Researcher: The target is a bacterial DUF6429 domain-containing protein.

Target sequence: MDYDKDKVDEMVLALLYLTSFQDEYGTRAWKSLDWDALDRLHEKGYISNPKSKAKSIALTEEGEKLSETLFTKHFGPKEKKDNQQRT

Starting binder: SLLRLVARAVEEPTLSTVTILVGHAVFHQLLFMFAPTDDKKNKKRIKRIRARIKRNKSEILRDAGRAFIKYKGDPRKLQREIYKIMNKIVAKVQ

Co-folded model of the target and the binder:
């Protein structure tokens, strides 16, 4: 069945954040995920070009911020102490 | 493939589907971190590490899944726990 490409890209970006690592130049993640999603994330400005020979890519500053936000949104159950949840 | 698990978690975002996805993402990330190489100095070590990763797949999936369940509300702690799991598999190779 069709899948929502934007939602898939969000999940992939959250996974990149989850399994990312830090080096001298910033946050990097390994290219273990879907090639098409990585291309779209690069086109959107969230990661470096996945077509390089390197086994990892860099998250841009925007990619880092969004990936953490998306991880919290989709995987984090916080802020549910009251009836603050909107259905 | 990992894409199928991503799509399933998008379609059914339950704790179970996401936990399974996280475990497999960690396993696949380990294999990509130690991709086969033609570098003579590292070829044998990489081959041994890859064999250990594959041999311990069930442990990696279980440990990563447990870490996700325990720390999903704290991404930095979860990230640190994921790296502990990966380093444990790698550090014992001689």
């Amino acid at each position: 069945m069709d899948y929502d490409k934007d939602k898939v890209d969000e999940m992939v970006l959250a996974l990149l954040y989850l399994t990312s690592f830090q080096d001298e130049y910033g946050t990097r993640a390994w290219k273990s995920l879907d090639w098409d999603a990585l291309d779209r994330l690069h086109e959107k400005g969230y990661i470096s070009n996945p077509k390089s020979k390197a086994k990892s890519i860099a998250l841009t500053e925007e990619g880092e911020k969004l990936s953490e936000t998306l991880f919290t949104k989709h995987f984090g159950p916080k802020e549910k102490k009251d009836n603050q949840q909107r259905t | 493939s990992l894409l199928r698990l991503v799509a399933r978690a998008v379609e059914e975002p339950t704790l179970s589907t996401v936990t399974i996805l996280v475990g497999h993402a960690v396993f696949h990330q380990l294999l990509f971190m130690f991709a086969p190489t033609d570098d003579k100095k590292n070829k044998k070590r990489i081959k041994r590490i890859r064999a250990r990763i594959k041999r311990n797949k069930s442990e990696i999936l279980r440990d990563a899944g447990r870490a996700f369940i325990k720390y999903k509300g704290d991404p930095r702690k979860l990230q640190r726990e994921i790296y502990k799991i990966m380093n444990k598999i790698v550090a014992k190779v001689q």

Modeller: Every structure and outcome here is predicted, and none is measured.

Researcher: Does Y83L, in the binder's fourth helix, leave it binding better or worse?

Modeller: Neither; predicted binding looks about equal. Tyr83 rests against target Thr19 and Ser20 and hydrogen-bonds to their backbone, while leucine makes no lasting contact. Those interactions seem dispensable. The starting design remains the parent, meaning the best so far, on which each step builds.

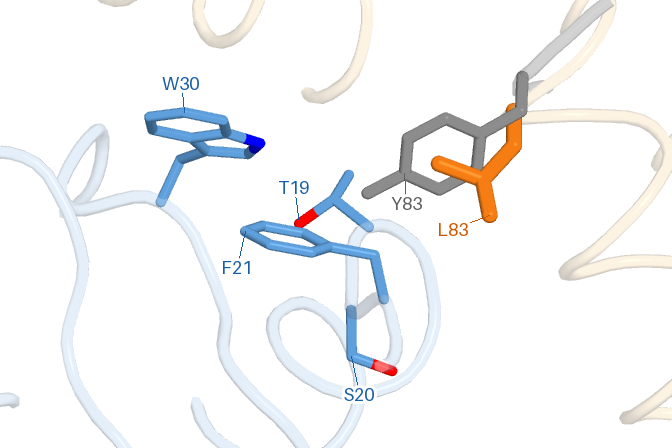
Y83L, with the old side chain gray, the new one orange, and target Thr19, Ser20, Phe21 and Trp30 blue. These views use one predicted model apiece and draw its polar contacts as dashes; only those that persist from model to model count as bonds in the text.

Researcher: What impact does K72R, in the loop before helix 4, have?

Modeller: Predicted binding strength increases. Lys72 simply leans on target Pro77. Arginine lies against both Gly76 and Pro77 and hydrogen-bonds to the backbone of target Phe75 and Gly76. Its several hydrogen-bond donors probably suit this exposed backbone. K72R carries forward.

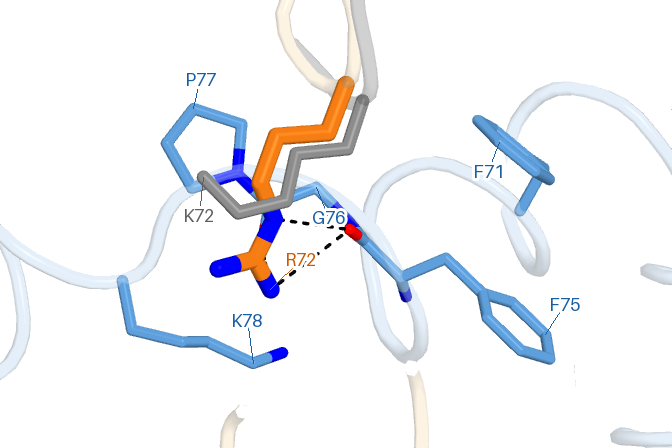
K72R beside target Phe75, Gly76 and Pro77.

Researcher: Following R4K+R72P, how does the binder compare with the parent?

Modeller: It is predicted to bind worse, so both substitutions are dropped. Lys4 in helix 1 grazes target Met1, where arginine has no stable contact. Proline cannot donate hydrogen bonds and only skims the target loop, and binder Gln29 loses its bond to target Thr19. Proline is the likelier cause, though this pair alone cannot show that.

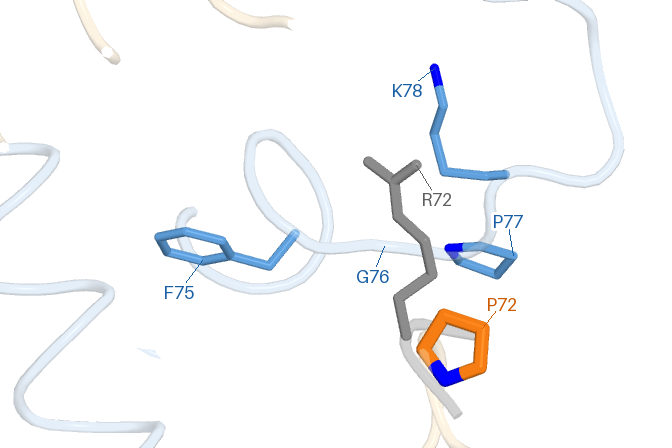
R72P beside target Phe75, Gly76 and Pro77.

Researcher: Does R4K alone push affinity up or down?

Modeller: Neither direction, the prediction suggests. Neither residue holds a steady target contact here, and gains elsewhere, including a salt bridge from binder Arg76 to target Glu68, bring no clear benefit. That points to proline for the previous loss. The parent stays.

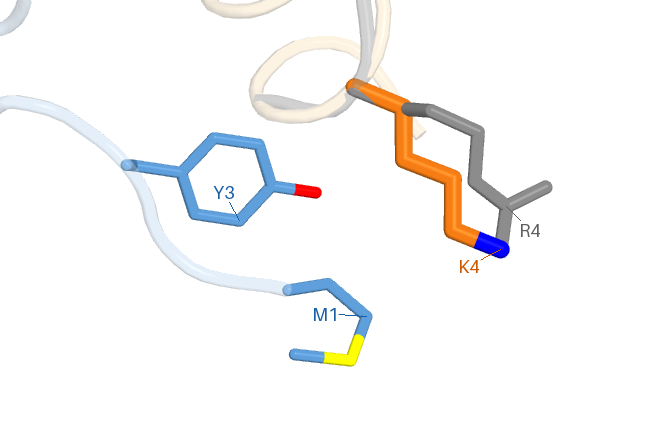
R4K with target Met1 and Tyr3.

Researcher: Is binding better or worse with R72I?

Modeller: Far worse, as modelled. Isoleucine touches target Phe75, but its hydrocarbon side chain cannot replace arginine's hydrogen bonds, which probably contributes. Binder Leu21 also shifts from target Phe75 to Met11. The contacts don't explain why the drop exceeds that with proline. Arg72 stays.

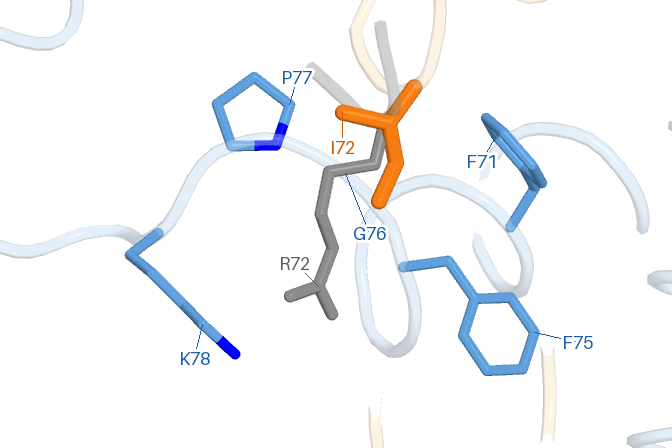
R72I near target Phe71, Phe75, Gly76 and Pro77.

Researcher: How does A25F, in helix 2, affect binding strength?

Modeller: Computed binding strength increases. Alanine scarcely reaches target Leu15, whereas phenylalanine nestles among Leu15, Leu18, Thr19 and Leu33. The ring seems to fill a largely hydrophobic space, outweighing the contact lost between binder Val22 and target Leu18. This becomes the parent.

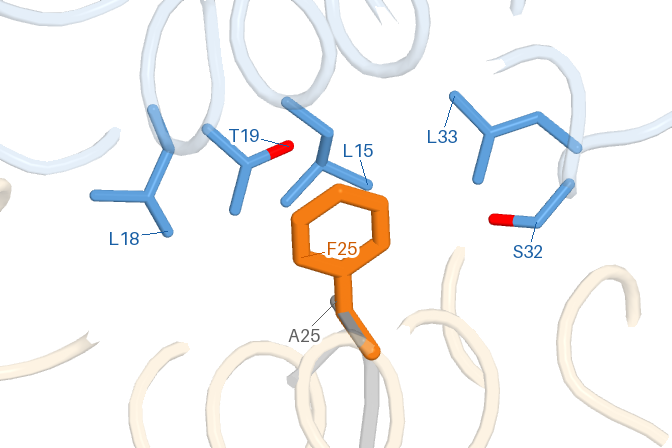
A25F among target Leu15, Leu18, Thr19 and Leu33.

Researcher: How does A7I+V18L compare with that parent?

Modeller: It is expected to bind better. In helix 1, Ile7 sits against target Tyr3, which alanine only brushes. In helix 2, binder Leu18 keeps valine's contact with target Phe75. Larger aliphatic side chains may fit these rings more snugly, but neither substitution is tested alone. Both carry forward.

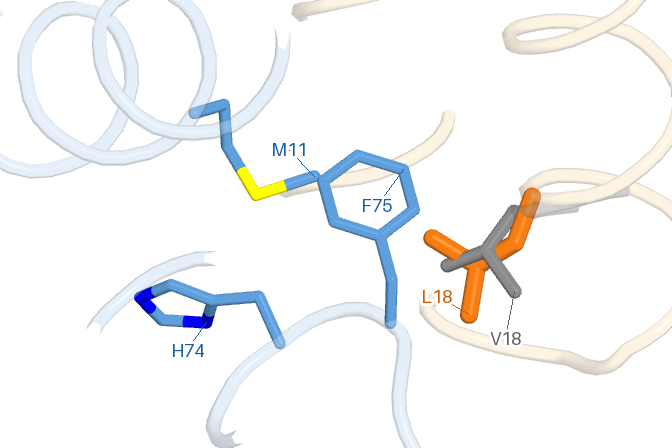
V18L with target Met11, His74 and Phe75.

Researcher: Would G73H, in the binder's loop, move affinity up or down?

Modeller: Neither way, by prediction. Histidine turns glycine's glancing contact with target Pro77 into a fuller one, but more contact there apparently adds little. Gly73 stays.

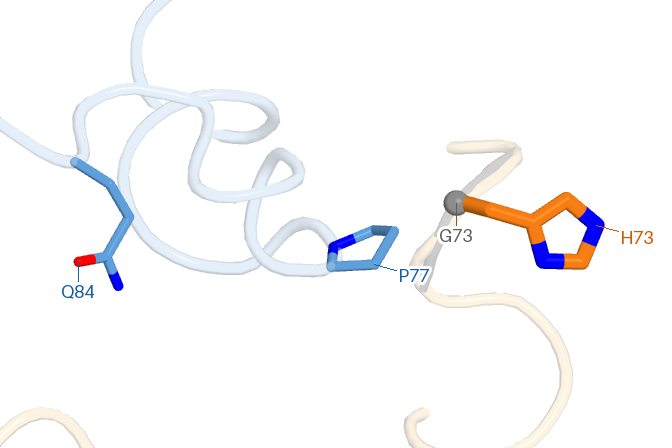
G73H with target Pro77 and Gln84.

Researcher: Tell me whether F32G+Y83H leaves the binder better or worse at holding the target.

Modeller: Better, in the prediction. Phe32 in helix 2 lies against target Lys31, Ser32 and Lys55, which glycine hardly reaches. His83 trades tyrosine's hydrogen bonds to target Trp30 and the Thr19 backbone for one to the Ser20 backbone. Elsewhere, binder Phe25 shifts from target Leu18 to Leu16, binder Val22 regains target Leu18, and binder Pro75 adds a backbone hydrogen bond to target Tyr17. Less bulk may let the helices settle differently, though neither substitution can take the credit alone. Both are kept.

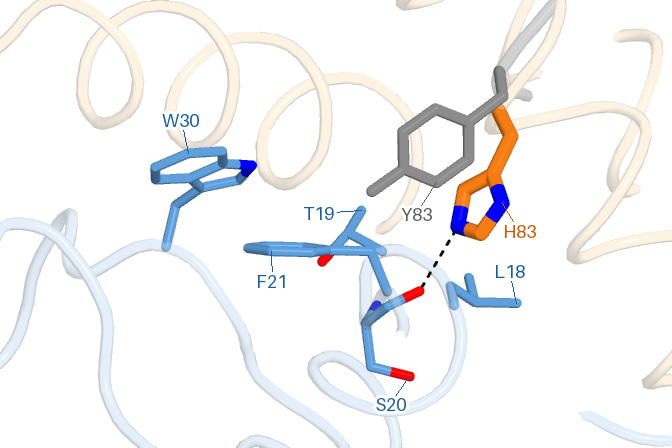
Y83H beside target Thr19, Ser20 and Trp30.

Researcher: What does H28L, in helix 2, do to binding strength?

Modeller: Predicted strength is essentially unaffected. Histidine only grazes target Ser32, while Leu28 hydrogen-bonds to it through the binder's backbone, which needs no particular side-chain group. The parent keeps His28.

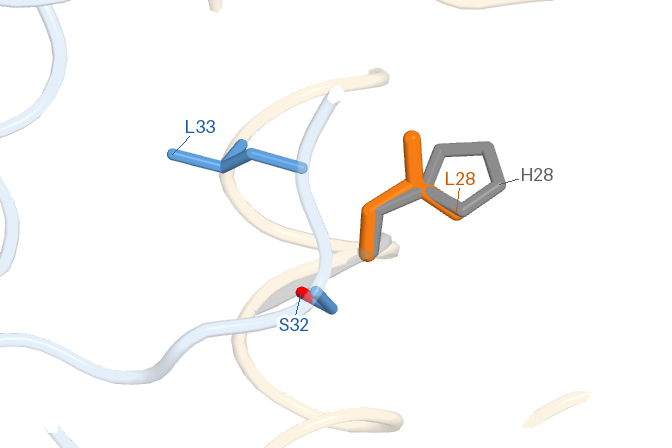
H28L with target Ser32 and Leu33.

Researcher: After V22M, in the same helix, how does the binder compare?

Modeller: It is modelled to bind comparably. Valine touches target Leu18 and Phe75, and methionine touches Leu15 and Leu18. That looks like an even exchange of hydrophobic contacts, and Val22 stays.

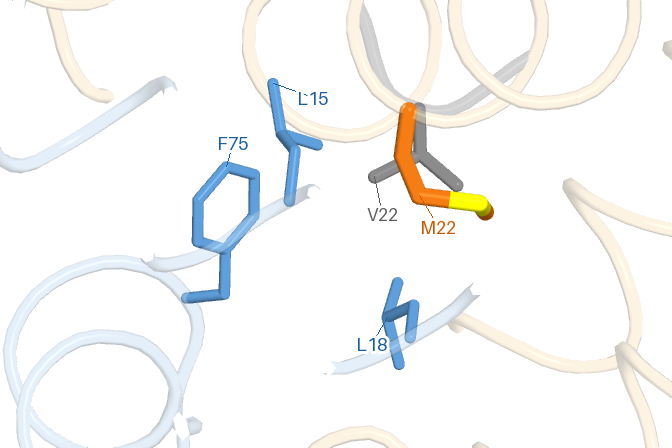
V22M among target Leu15, Leu18 and Phe75.

Researcher: In your view, does P75T in helix 4 raise or lower affinity?

Modeller: Neither, it seems from the prediction. Threonine keeps proline's contacts with target Tyr17 and Phe71 and adds Thr72, but the backbone of binder residues 75 and 76 stops hydrogen-bonding to Tyr17. Gain and loss may cancel. Pro75 remains.

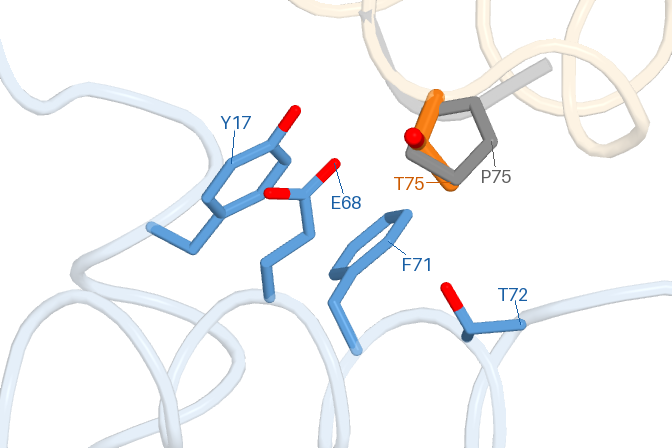
P75T near target Tyr17, Phe71 and Thr72.

Researcher: With Q29L in helix 2, does the design bind the target better or worse than the parent?

Modeller: Worse, as computed. Gln29 hydrogen-bonds to target Thr19, Ser32 and the Trp30 backbone. Leucine touches the same residues without bonding to them, and a new contact between binder His83 and target Thr19 doesn't compensate. This spot appears to need a polar group, so Gln29 stays.

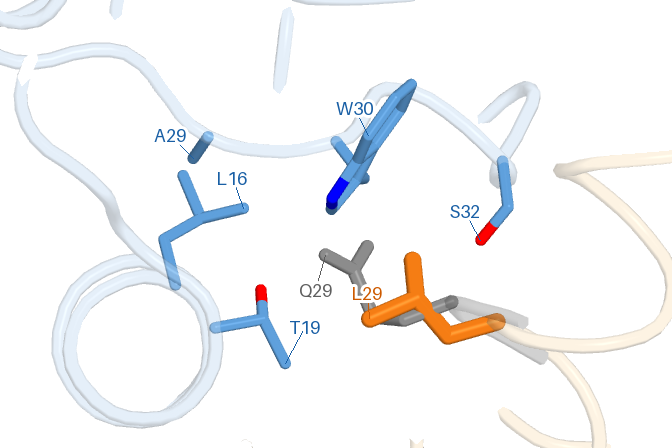
Q29L among target Thr19, Trp30 and Ser32.

Researcher: What is the impact of L3K in helix 1?

Modeller: Expected binding strength is about unchanged. Lysine keeps leucine's contacts with target Tyr3 and Asp34, adding a hydrogen bond to the first and a salt bridge with the second. The cost of drawing charged groups out of water may offset these. Leu3 is retained.

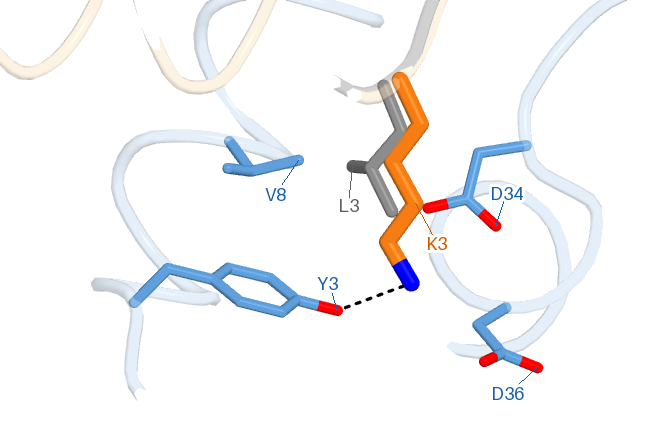
L3K beside target Tyr3 and Asp34.

Researcher: With R72Q in the loop, how does the binder compare with the parent?

Modeller: Predicted binding is comparable. Glutamine preserves the hydrogen bonds to the backbone of target Phe75 and Gly76, and lies against Gly76 and Pro77. Lysine, proline and isoleucine all lack those bonds in their models, so bonding seems to matter more than positive charge. Arg72 stays.

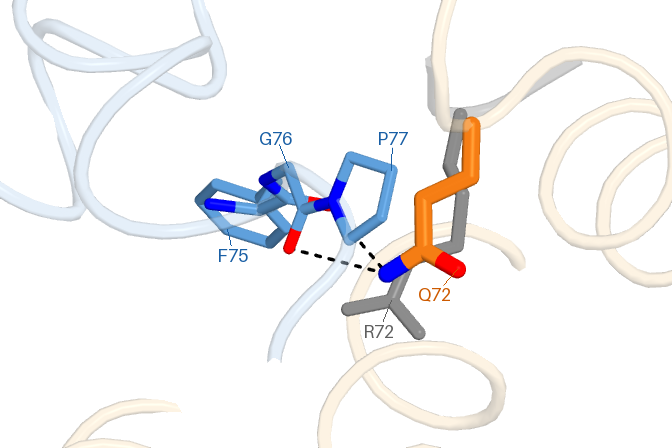
R72Q beside target Phe75, Gly76 and Pro77.

Researcher: Does R76K, in helix 4, send affinity up or down?

Modeller: Neither, as modelled. Lysine retains the salt bridge with target Glu68 and the backbone hydrogen bond to target Tyr17, though it fits less closely against Glu68. Either positive residue appears to serve, and the parent is unchanged.

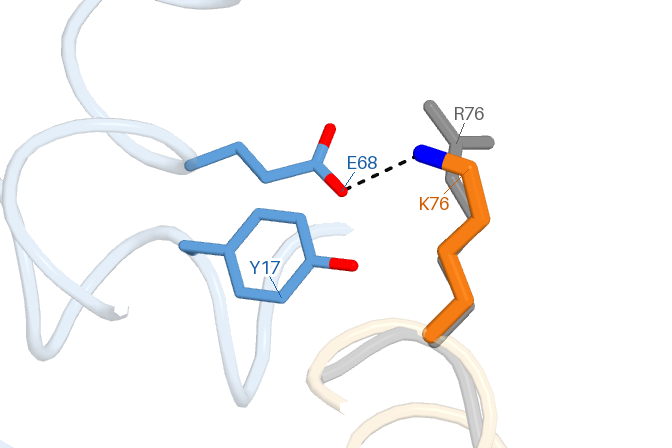
R76K with target Tyr17 and Glu68.

Researcher: Is the binder better or worse off with V6I+K44E?

Modeller: Neither; computed binding is about equal. Ile6 in helix 1 meets target Val8 and Met11 just as valine does, and position 44 in helix 3 has no lasting target contact with either charge. Binder Gln79 loses its hydrogen bond to target Ser20 without evident cost. Neither substitution is kept.

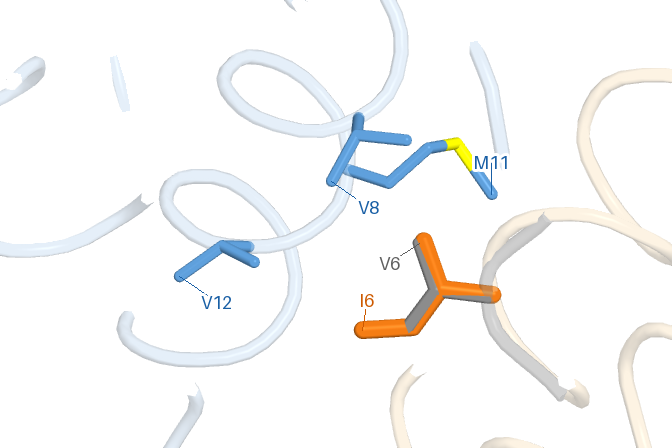
V6I near target Val8, Met11 and Val12.

Researcher: How does F68Y, in helix 3, affect binding strength?

Modeller: It leaves predicted strength much the same. Both rings sit against target Phe71 and Phe75. Tyrosine adds a hydrogen bond to the Phe75 backbone, perhaps merely replacing one to water, and binder Arg4 gains contact with target Met1. Phe68 stays.

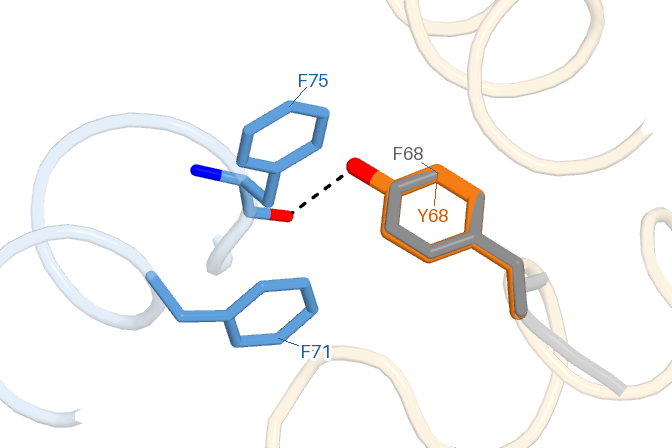
F68Y beside target Phe71 and Phe75.

Researcher: Which design is best overall?

Modeller: The one carrying A7I+V18L+A25F+F32G+K72R+Y83H. It is predicted to bind far better than the start, with a confidently modelled interface.

Its sequence: SLLRLVIRAVEEPTLSTLTILVGHFVFHQLLGMFAPTDDKKNKKRIKRIRARIKRNKSEILRDAGRAFIKYRGDPRKLQREIHKIMNKIVAKVQ

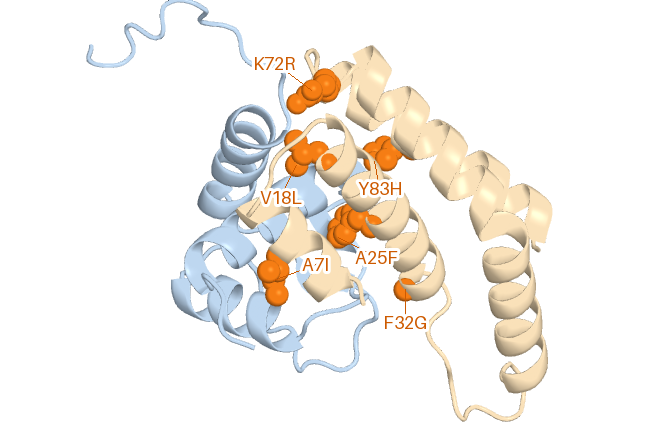
The final complex, with the target pale blue, the binder pale orange and side chains that differ from the start as orange spheres.

Researcher: What does this target want from a binder?

Modeller: The predictions favor hydrophobic side chains against the target's helices, notably a large one like phenylalanine at binder position 25, facing target Leu15, Leu16 and Thr19. Binder Leu18, Leu21, Val22, Phe68 and Leu78 extend that surface over target Leu18, Phe71 and Phe75, while helix 1 covers target Tyr3, Val8 and Met11. Ile7 with Leu18, and Gly32 with His83, are favored as pairs in the binder.

They also favor hydrogen-bonding side chains at two binder positions: glutamine at 29, for target Thr19, Trp30 and Ser32, and arginine or glutamine at 72, for the backbone of target Phe75 and Gly76. Extra polar bonds from binder positions 3 and 68 bring no clear predicted gain. The changes to avoid are nonpolar replacements at the two hydrogen-bonding sites: leucine at 29, and proline or especially isoleucine at 72.